# Mutations at a strand-edge interface on the major tail protein of *Blautia obeum*

The target was the major tail protein from *Blautia obeum*; the sequence used may be only one domain of it. Proteins of this class build the tube of a phage tail.

Target sequence: MAFYGANTPVIAKYNVDTDTYSEGMVLAKLISTTVNPTYKEGSLAADDDSQSEYEKQFSYASVDAETDTVPIEAGKVMFGYQVGTGSGDDKDELTFGGDDQANYIGYGFVVRQKIHGAYSFVAIWLKKVLFTLSEESYTTAGDNIQFTGSKISGRATVTNKNKWKNQKTFGTQEEAIAYLKKKANITETESV

The chosen site poses a mixed chemical problem. The target strand from Ile31 to Tyr39 offers backbone groups for strand pairing beside small polar side chains. Around it lie hydrophobic residues (Phe3, Phe109, Val111), basic ones (Lys29, Arg112, Lys114, Lys151) and an acidic pair (Asp64, Glu66). A binder must therefore satisfy polar groups and bury greasy ones within one small surface.

The starting point was a 63-residue minibinder.

Starting design: SDEDEEAFRAALARALRRFGLPPDPKILRQYFDVDEDGRDIIFSAQVLNADGNTVTIVAVQPR

The two are predicted to dock like this:
């Protein structure tokens, strides 16, 4: 069974000012995720009360994810904590500051579909997401901090260009993953 | 099959509870499969929330 593509979430740090991505990577093994959008009342003509409830506009989407781990590198991209770089006792030490700011990120995953017997793979790229850690338990696991029973929650919002999601359907999982890696600006070395 | 449908609904219910979503939504689309070892369910669903908006759910969960 090929679980690989079904739970290959991709993240990248988002620069709001330039509308670009950096530090793109595969997050971790995704156990589950949800995207739950909320729309606000909008207006086709903003100066008319009868028109103010005519059109709905995207406000935000609640994004939830559960993973088996959050690697140190992914946590830096999402949560902005510091990692010790010295040679002493503070090497690889994580420092969480009271004024740390989570980073805006792009967040992508693949949705598998079977419609009338035909398989297809929908790549979804949420363009601007802010995740935060909720309550978690910790276990020691090699080089990673494991968040046992961890759930991360966040919001997808629009960019300065008023866009929140890209979506494209592919015939293969590999194509969908490649699309997401390209969105994340990952320079992938060819592998066999 | 009835076993596959039961497994899907159980997995969906677990995901809904995990993320604090209302139970028993209207399901617009569903997908599920079982890995080659028969241990895990791969599923996705598109369901309606109370406001009539489409919620996307993806999971890999033990049976």
């Amino acid at each position: 069974m090929a679980f690989y593509g079904a739970n290959t979430p991709v993240i990248a740090k988002y620069n709001v000012d330039t509308d670009t991505y950096s530090e793109g990577m595969v997050l971790a093994k995704l156990i589950s995720t949800t995207v739950n959008p909320t729309y606000k009342e909008g207006s086709l003509a903003a100066d008319d009360d009868s028109q103010s409830e005519y059109e709905k506009q995207f406000s935000y989407a609640s994004v939830d994810a559960e993973t088996d781990t959050v690697p140190i590198e992914a946590g830096k991209v999402m949560f902005g904590y510091q990692v010790g770089t010295g040679s002493g006792d503070d090497k690889d030490e994580l420092t969480f500051g009271g004024d740390d700011q989570a980073n805006y990120i792009g967040y992508g995953f693949v949705v598998r579909q079977k419609i009338h017997g035909a398989y297809s793979f929908v790549a979804i790229w949420l363009k601007k997401v802010l995740f935060t850690l909720s309550e978690e338990s910790y276990t020691t696991a090699g080089d990673n901090i494991q968040f046992t029973g961890s759930k991360i929650s966040g919001r997808a919002t629009v960019t300065n260009k008023n866009k929140w999601k890209n979506q494209k359907t592919f015939g293969t999982q590999e194509e969908a993953i490649a699309y997401l890696k390209k969105k994340a600006n990952i320079t992938e070395t060819e592998s066999v | 099959s009835d076993e596959d449908e039961e497994a899907f609904r159980a997995a969906l219910a677990r995901a809904l509870r995990r993320f604090g979503l209302p139970p028993d939504p209207k399901i617009l689309r569903q997908y599920f499969d079982v890995d080659e070892d028969g241990r895990d369910i791969i599923f996705s669903a598109q369901v309606l929330n109370a406001d009539g908006n489409t919620v996307t759910i993806v999971a890999v969960q033990p049976r």

In its model, binder strand 3 paired with the target strand through the backbones of Thr56, Val58 and Val60. Helix 1 lay over the acidic pair and Lys151, and strands 1 and 2 faced Phe3 and the stretch from Arg112 to Lys114. In each round, mutations were made to the working design, the best version so far. All structures and binding outcomes here were computed from predicted interfaces; none has been measured.

## Round 1: F19L

The first mutation, F19L, replaced an aromatic side chain on helix 1 with a smaller aliphatic one. The modelled interaction was about as strong as before, and the working design kept Phe19.

Phe19 had packed against the target's Ser32, Thr34, Asp64, Ala65 and Lys151, whereas Leu19 kept only Thr34. Neighboring Arg18 moved its salt bridge from Glu66 to Asp64 and lost a backbone hydrogen bond to Lys151. The narrower contact probably reflects leucine's smaller size, but the contacts do not show why so much could be lost at so little predicted cost.

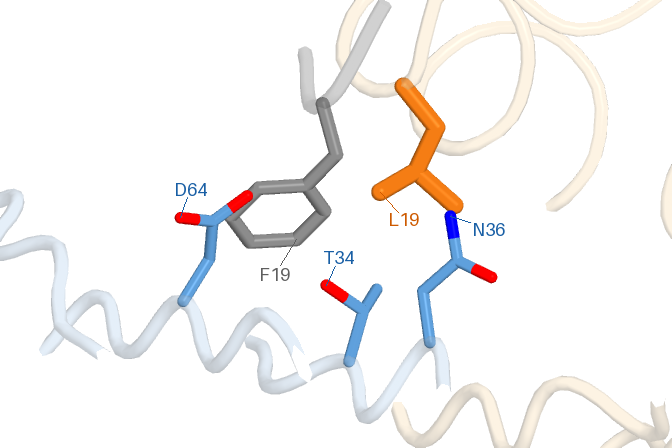
Close-up of F19L, with the old binder laid onto the new pose: old side chain gray, new one orange, and target residues Thr34, Asn36 and Asp64 blue. Only one of the repeated predictions is pictured each time, with dashes for its possible hydrogen bonds; the text counts only contacts that most of the models share.

## Round 2: D40E

D40E, on strand 2, lengthened an acidic side chain without changing its charge. It was predicted to improve binding, and Glu40 entered the working design.

Asp40 had packed on the target's Phe3; Glu40 made only slight contact with it. That loss cannot explain a gain. Target Lys29 lies nearby, so a longer acid may sit more favorably near its positive charge, although no salt bridge was recorded in this round.

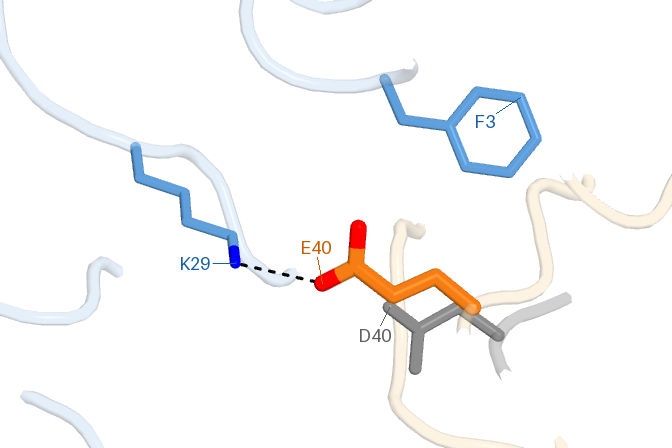
Close-up of D40E with target residues Phe3 and Lys29.

## Round 3: D51E

D51E made the same kind of change in a loop, one acid for a longer one. This time the predicted binding hardly moved, and Asp51 was retained.

Asp51 had touched target Lys56 only lightly. Glu51 did the same and added an equally light contact with Thr38. Elsewhere, binder Arg29 now packed on Gln113 while Val60 lost Phe3. With the charge unchanged and the contacts slight on both sides, a small effect is unsurprising.

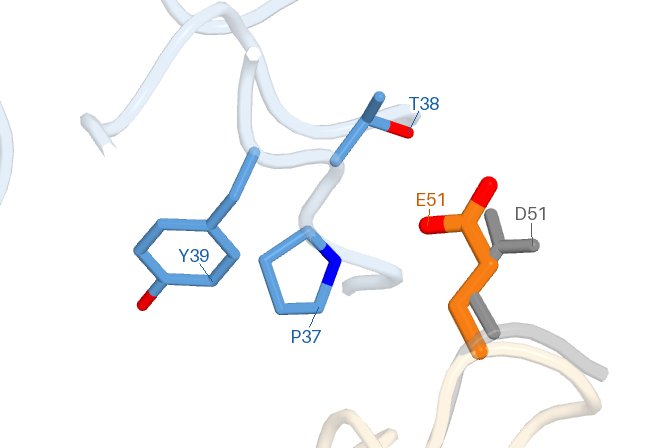
Close-up of D51E with target residues Pro37, Thr38 and Tyr39.

## Round 4: N49D

N49D exchanged a neutral amide on strand 2 for a negatively charged carboxylate of similar size. The mutant was predicted to bind more weakly, so Asn49 stayed.

Asn49 had made a hydrogen bond to the target's Asn36. Asp49 lost it and kept only a glancing contact, and binder Asn53 also stopped packing on Tyr39. The likely reason is that Asn36, itself a neutral amide, is better matched by another amide than by a charged group.

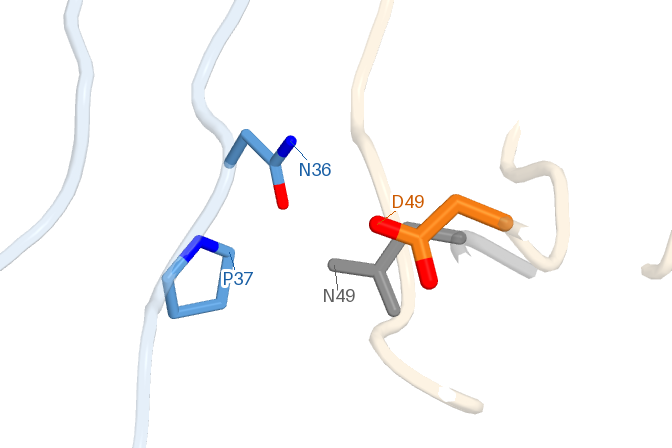
Close-up of N49D with target residues Asn36 and Pro37.

## Round 5: S44G

S44G removed the side chain of a strand 2 residue. The modelled interaction became far weaker, and Ser44 was kept.

The Ser44 side chain had hydrogen-bonded to the backbone of target Arg112; Gly44 had no steady contact with the target. Binder residues Asp35 and Val60 also lost their packing on Phe3. Two salt bridges appeared, Arg14 with Glu66 and Asp33 with Arg112, but they did not make up the predicted loss. Glycine has no side chain to make the missing hydrogen bond, which probably accounts for at least part of the damage.

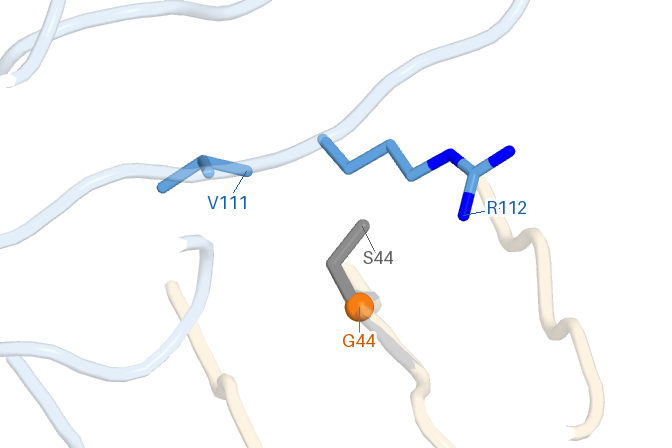
Close-up of S44G with target residues Val111 and Arg112.

## Round 6: Y31F

Y31F took only the hydroxyl from an aromatic residue on strand 1. Binding was predicted to be essentially unchanged, and the working design kept Tyr31.

Both side chains packed on the target's Arg112, Gln113, Lys114 and Tyr119. The one recorded loss was elsewhere, between binder Val60 and Phe3. It seems that the aromatic ring does most of the work here and that the hydroxyl adds little.

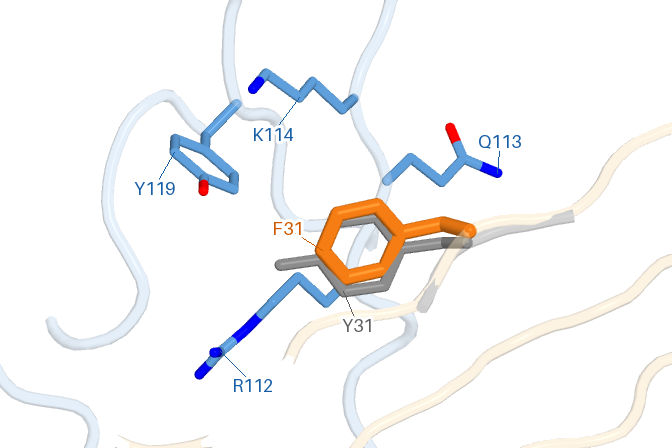
Close-up of Y31F with target residues Arg112, Gln113, Lys114 and Tyr119.

## Round 7: R18P and N53H

This round paired R18P on helix 1 with N53H on strand 3. Together they were predicted to impair binding severely, and neither was adopted.

Arg18 had held a salt bridge with target Glu66, packed on Lys151 and hydrogen-bonded to it through its backbone. Pro18 merely brushed Asp64. His53 packed on Tyr39 just as Asn53 had. Phe19 lost Ser32, and Ile42 lost Arg112. Proline removes the positive charge and fits poorly within a helix, so R18P is the likelier culprit, but the pair was never separated.

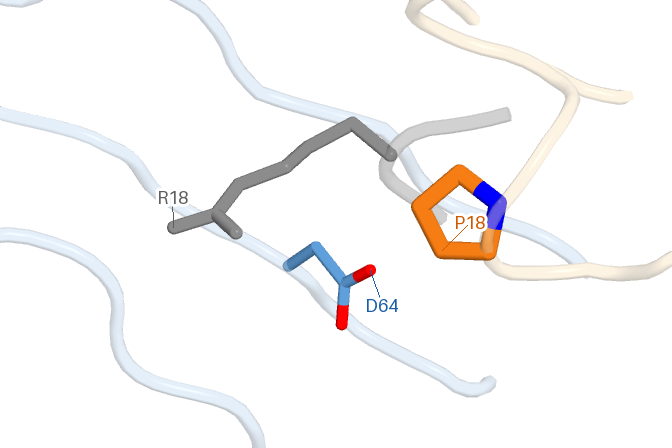
Close-up of R18P, with the old binder laid onto the new pose, and target residue Asp64.

## Round 8: F19H

F19H returned to the helix 1 position tried in the first round, now with a ring that is both aromatic and polar. The mutant was predicted to bind more tightly, and His19 joined Glu40 in the working design.

His19 still packed on the target's Thr34, Asp64, Ala65 and Lys151, and it gained a hydrogen bond to Ser32. Binder Leu21 also came to pack on Thr34, while Arg18 lost its backbone hydrogen bond to Lys151. A polar ring plausibly suits this patch because it can cover the surface and also bond with a polar neighbor, something neither phenylalanine nor leucine can do with its side chain.

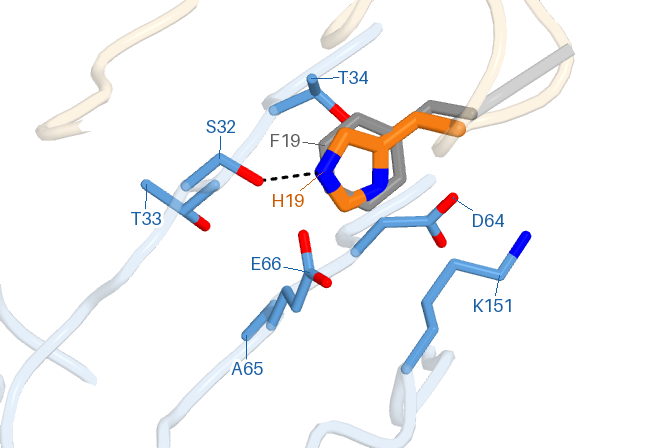
Close-up of F19H with target residues Ser32, Thr33, Thr34, Asp64, Ala65, Glu66 and Lys151.

## Round 9: D33E and A59G

Two mutations came together here: D33E on strand 1 and A59G on strand 3. The modelled interaction strengthened, and both were carried forward.

Asp33 had packed on the target's Phe3, while Glu33 formed a salt bridge with Arg112. Ala59 had packed on Ser32; Gly59 left only light contacts with Asn7, Leu30, Ile31 and Ser32. Nearby, the backbone of Val60 gained a hydrogen bond to that of Leu30, and the Arg18 backbone regained its bond to Lys151. The opposite charges of Glu33 and Arg112 offer one plausible reason, and a closer approach at the tiny Gly59 another. The round cannot divide the credit.

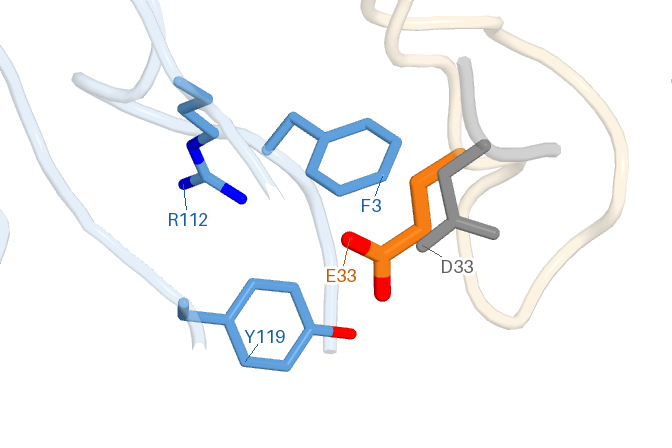
Close-up of D33E with target residues Phe3, Arg112 and Tyr119.

## Round 10: R14K and E36R

R14K, on helix 1, was combined with E36R, in a loop. Predicted binding stayed level, and neither mutation was kept.

Arg14 had formed a salt bridge with target Glu66; Lys14 had no steady contact. Glu36 had none to begin with, and Arg36 only grazed Ala2. The backbone bond between Val60 and Leu30 disappeared as well. Arg18 also reaches Glu66, which may be why losing the Arg14 salt bridge cost so little, though a small offsetting effect from E36R cannot be excluded.

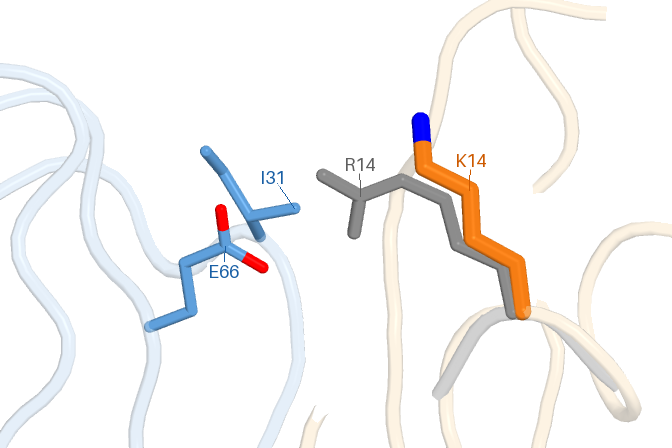
Close-up of R14K with target residues Ile31 and Glu66.

## Round 11: V58H and G59F

V58H and G59F altered adjacent residues on strand 3. The double mutant was predicted to bind far more weakly, and the working design was left as it was.

Val58 had packed on the target's Phe109 and Val111. His58 lost Phe109, kept Val111 and gained packing and a hydrogen bond with Asn7. Its backbone pairing with Thr33 survived. Phe59 packed on Ser32, where Gly59 had made only light contact. On the helix, Arg14 lost its salt bridge with Glu66, and His19 stopped packing on Ala65 and Glu66. A polar ring in a greasy pocket and a bulky one in a tight space are both plausible causes, and the data do not separate them.

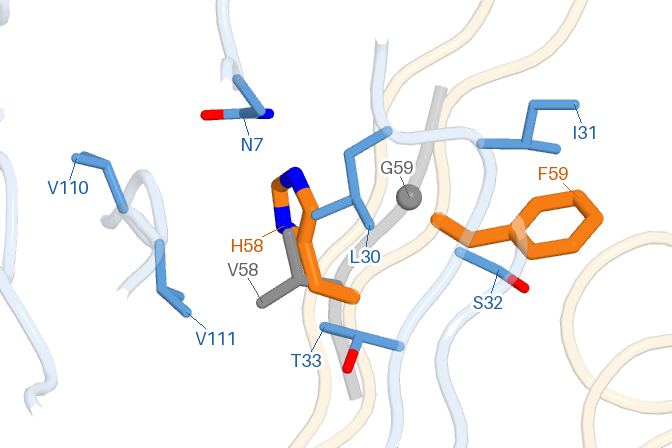
Close-up of V58H and G59F with target residues Asn7, Leu30, Ile31, Ser32, Thr33, Val110 and Val111.

## Round 12: E33M

E33M replaced the acid on strand 1 with an uncharged, flexible side chain. It left the predicted strength about where it was, and Glu33 remained.

The salt bridge between Glu33 and target Arg112 gave way to packing of Met33 on the same residue. Asp35 lost Phe3, and Val60 lost both Asn7 and its backbone bond to Leu30, while Arg18 gained a salt bridge with Glu135. Methionine's packing may roughly replace the charge pairing, so the salt bridge does not look essential.

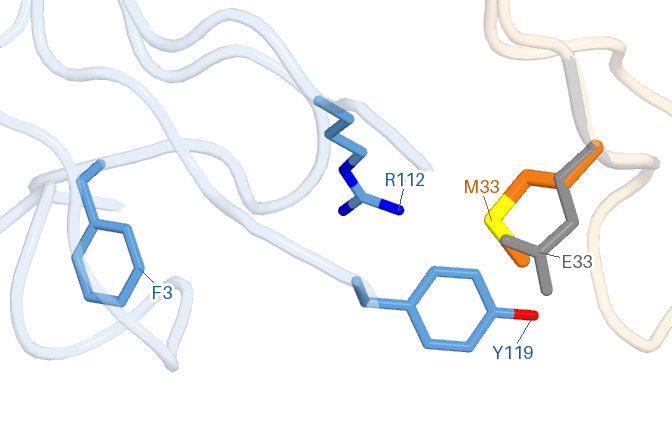
Close-up of E33M with target residues Phe3, Arg112 and Tyr119.

## Round 13: E36R

E36R was now tested alone, reversing the charge of the loop residue. The modelled interaction was again about the same, and Glu36 stayed.

Glu36 had no steady contact with the target, and Arg36 only skimmed Met1. The Val60 backbone bond to Leu30 was lost once more. A side chain so far from close contact probably has little influence, whatever its charge.

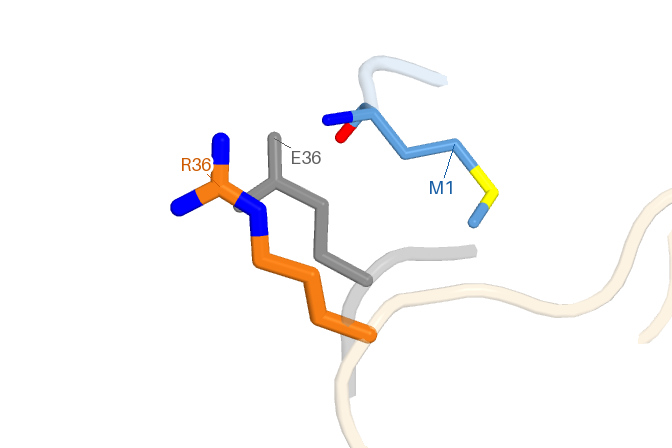
Close-up of E36R with target residue Met1.

## Round 14: I57A

I57A cut back a large hydrophobic side chain on strand 3. No clear change in binding was predicted, and Ile57 was retained.

Ile57 had packed on target Thr34; Ala57 only lightly touched Thr33 and Thr34. Meanwhile His19 came to pack on Thr33, and Arg29 formed a hydrogen bond to Gln113. These new contacts may have offset the lost bulk.

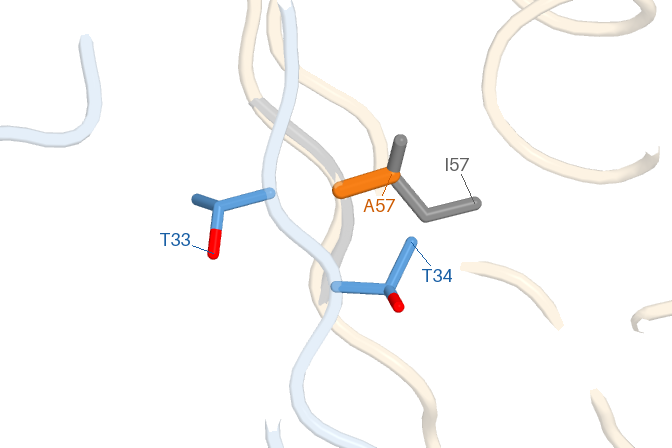
Close-up of I57A with target residues Thr33 and Thr34.

## Round 15: Q61M

Q61M exchanged a polar side chain near the end of strand 3 for a hydrophobic one of similar length. Predicted binding held steady, and Gln61 was kept.

Both residues packed on the target's Ile31, and the backbone bond between Val60 and Leu30 was lost. Similar size seems to have preserved the contact, with no evident benefit from greater hydrophobicity.

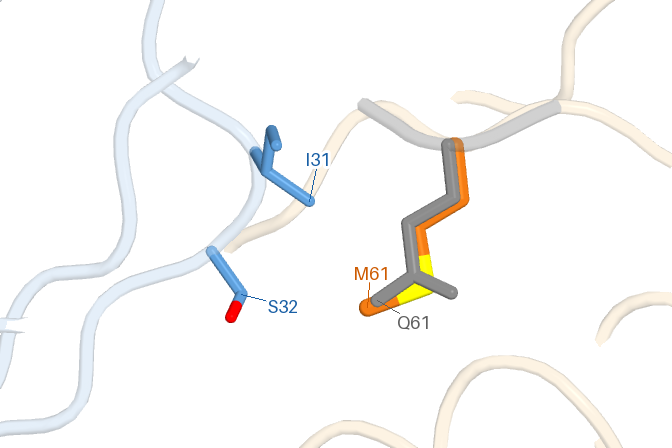
Close-up of Q61M with target residues Ile31 and Ser32.

## The final design

The best design was the one reached with D33E and A59G, carrying D40E and F19H as well. It was predicted to bind far more tightly than the starting design.

Final sequence: SDEDEEAFRAALARALRRHGLPPDPKILRQYFEVDEDGREIIFSAQVLNADGNTVTIVGVQPR

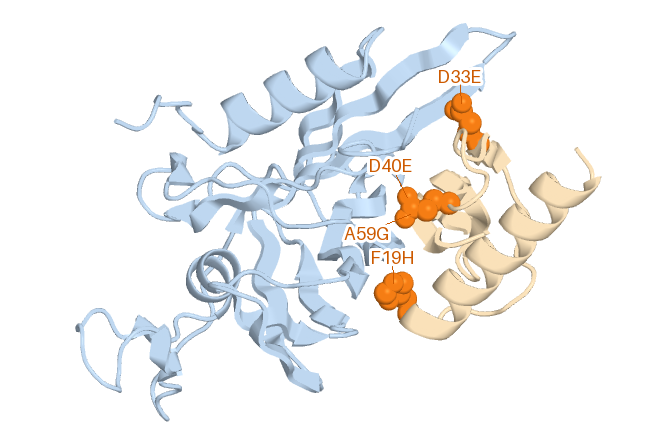
The whole final complex, with the target pale blue, the binder pale orange, and side chains that differ from the start shown as orange spheres.

## What this target wants from a binder

The predictions favor a binder that pairs its third strand with the target's Ile31 to Val35 and anchors the flanks with well-matched polar groups. The clearest single-mutation evidence is on strand 2. Position 44 needs a side chain that can hydrogen-bond to the backbone of Arg112, as serine does, and glycine should be avoided. Position 49 favors a neutral amide facing Asn36 over a negative charge.

On helix 1, position 19 favors histidine, a polar aromatic, over phenylalanine or leucine. Arginine at position 18 suits the acidic Glu66, and proline there is best avoided, though it was tested only alongside N53H. Position 40 favors glutamate over aspartate; in the final model Glu40 forms a salt bridge with Lys29, consistent with a benefit from the longer acid.

At positions 58 and 59, valine and glycine are the safer choice. Histidine and phenylalanine failed there as a pair, so the blame remains shared. The benefit of glycine over alanine at 59 is likewise tied to D33E. Position 33 accepts either glutamate or methionine against Arg112.

Other positions leave more freedom. Position 31 calls for an aromatic ring, with or without a hydroxyl, and positions 51, 57 and 61 tolerated the single changes tried. So did position 36, while lysine at 14 was tolerated alongside E36R. A wider lesson is that contact lists are imperfect guides: the backbone bond between Val60 and Leu30 vanished in several rounds with little predicted cost, whereas losing the single side-chain bond of Ser44 accompanied a large predicted loss.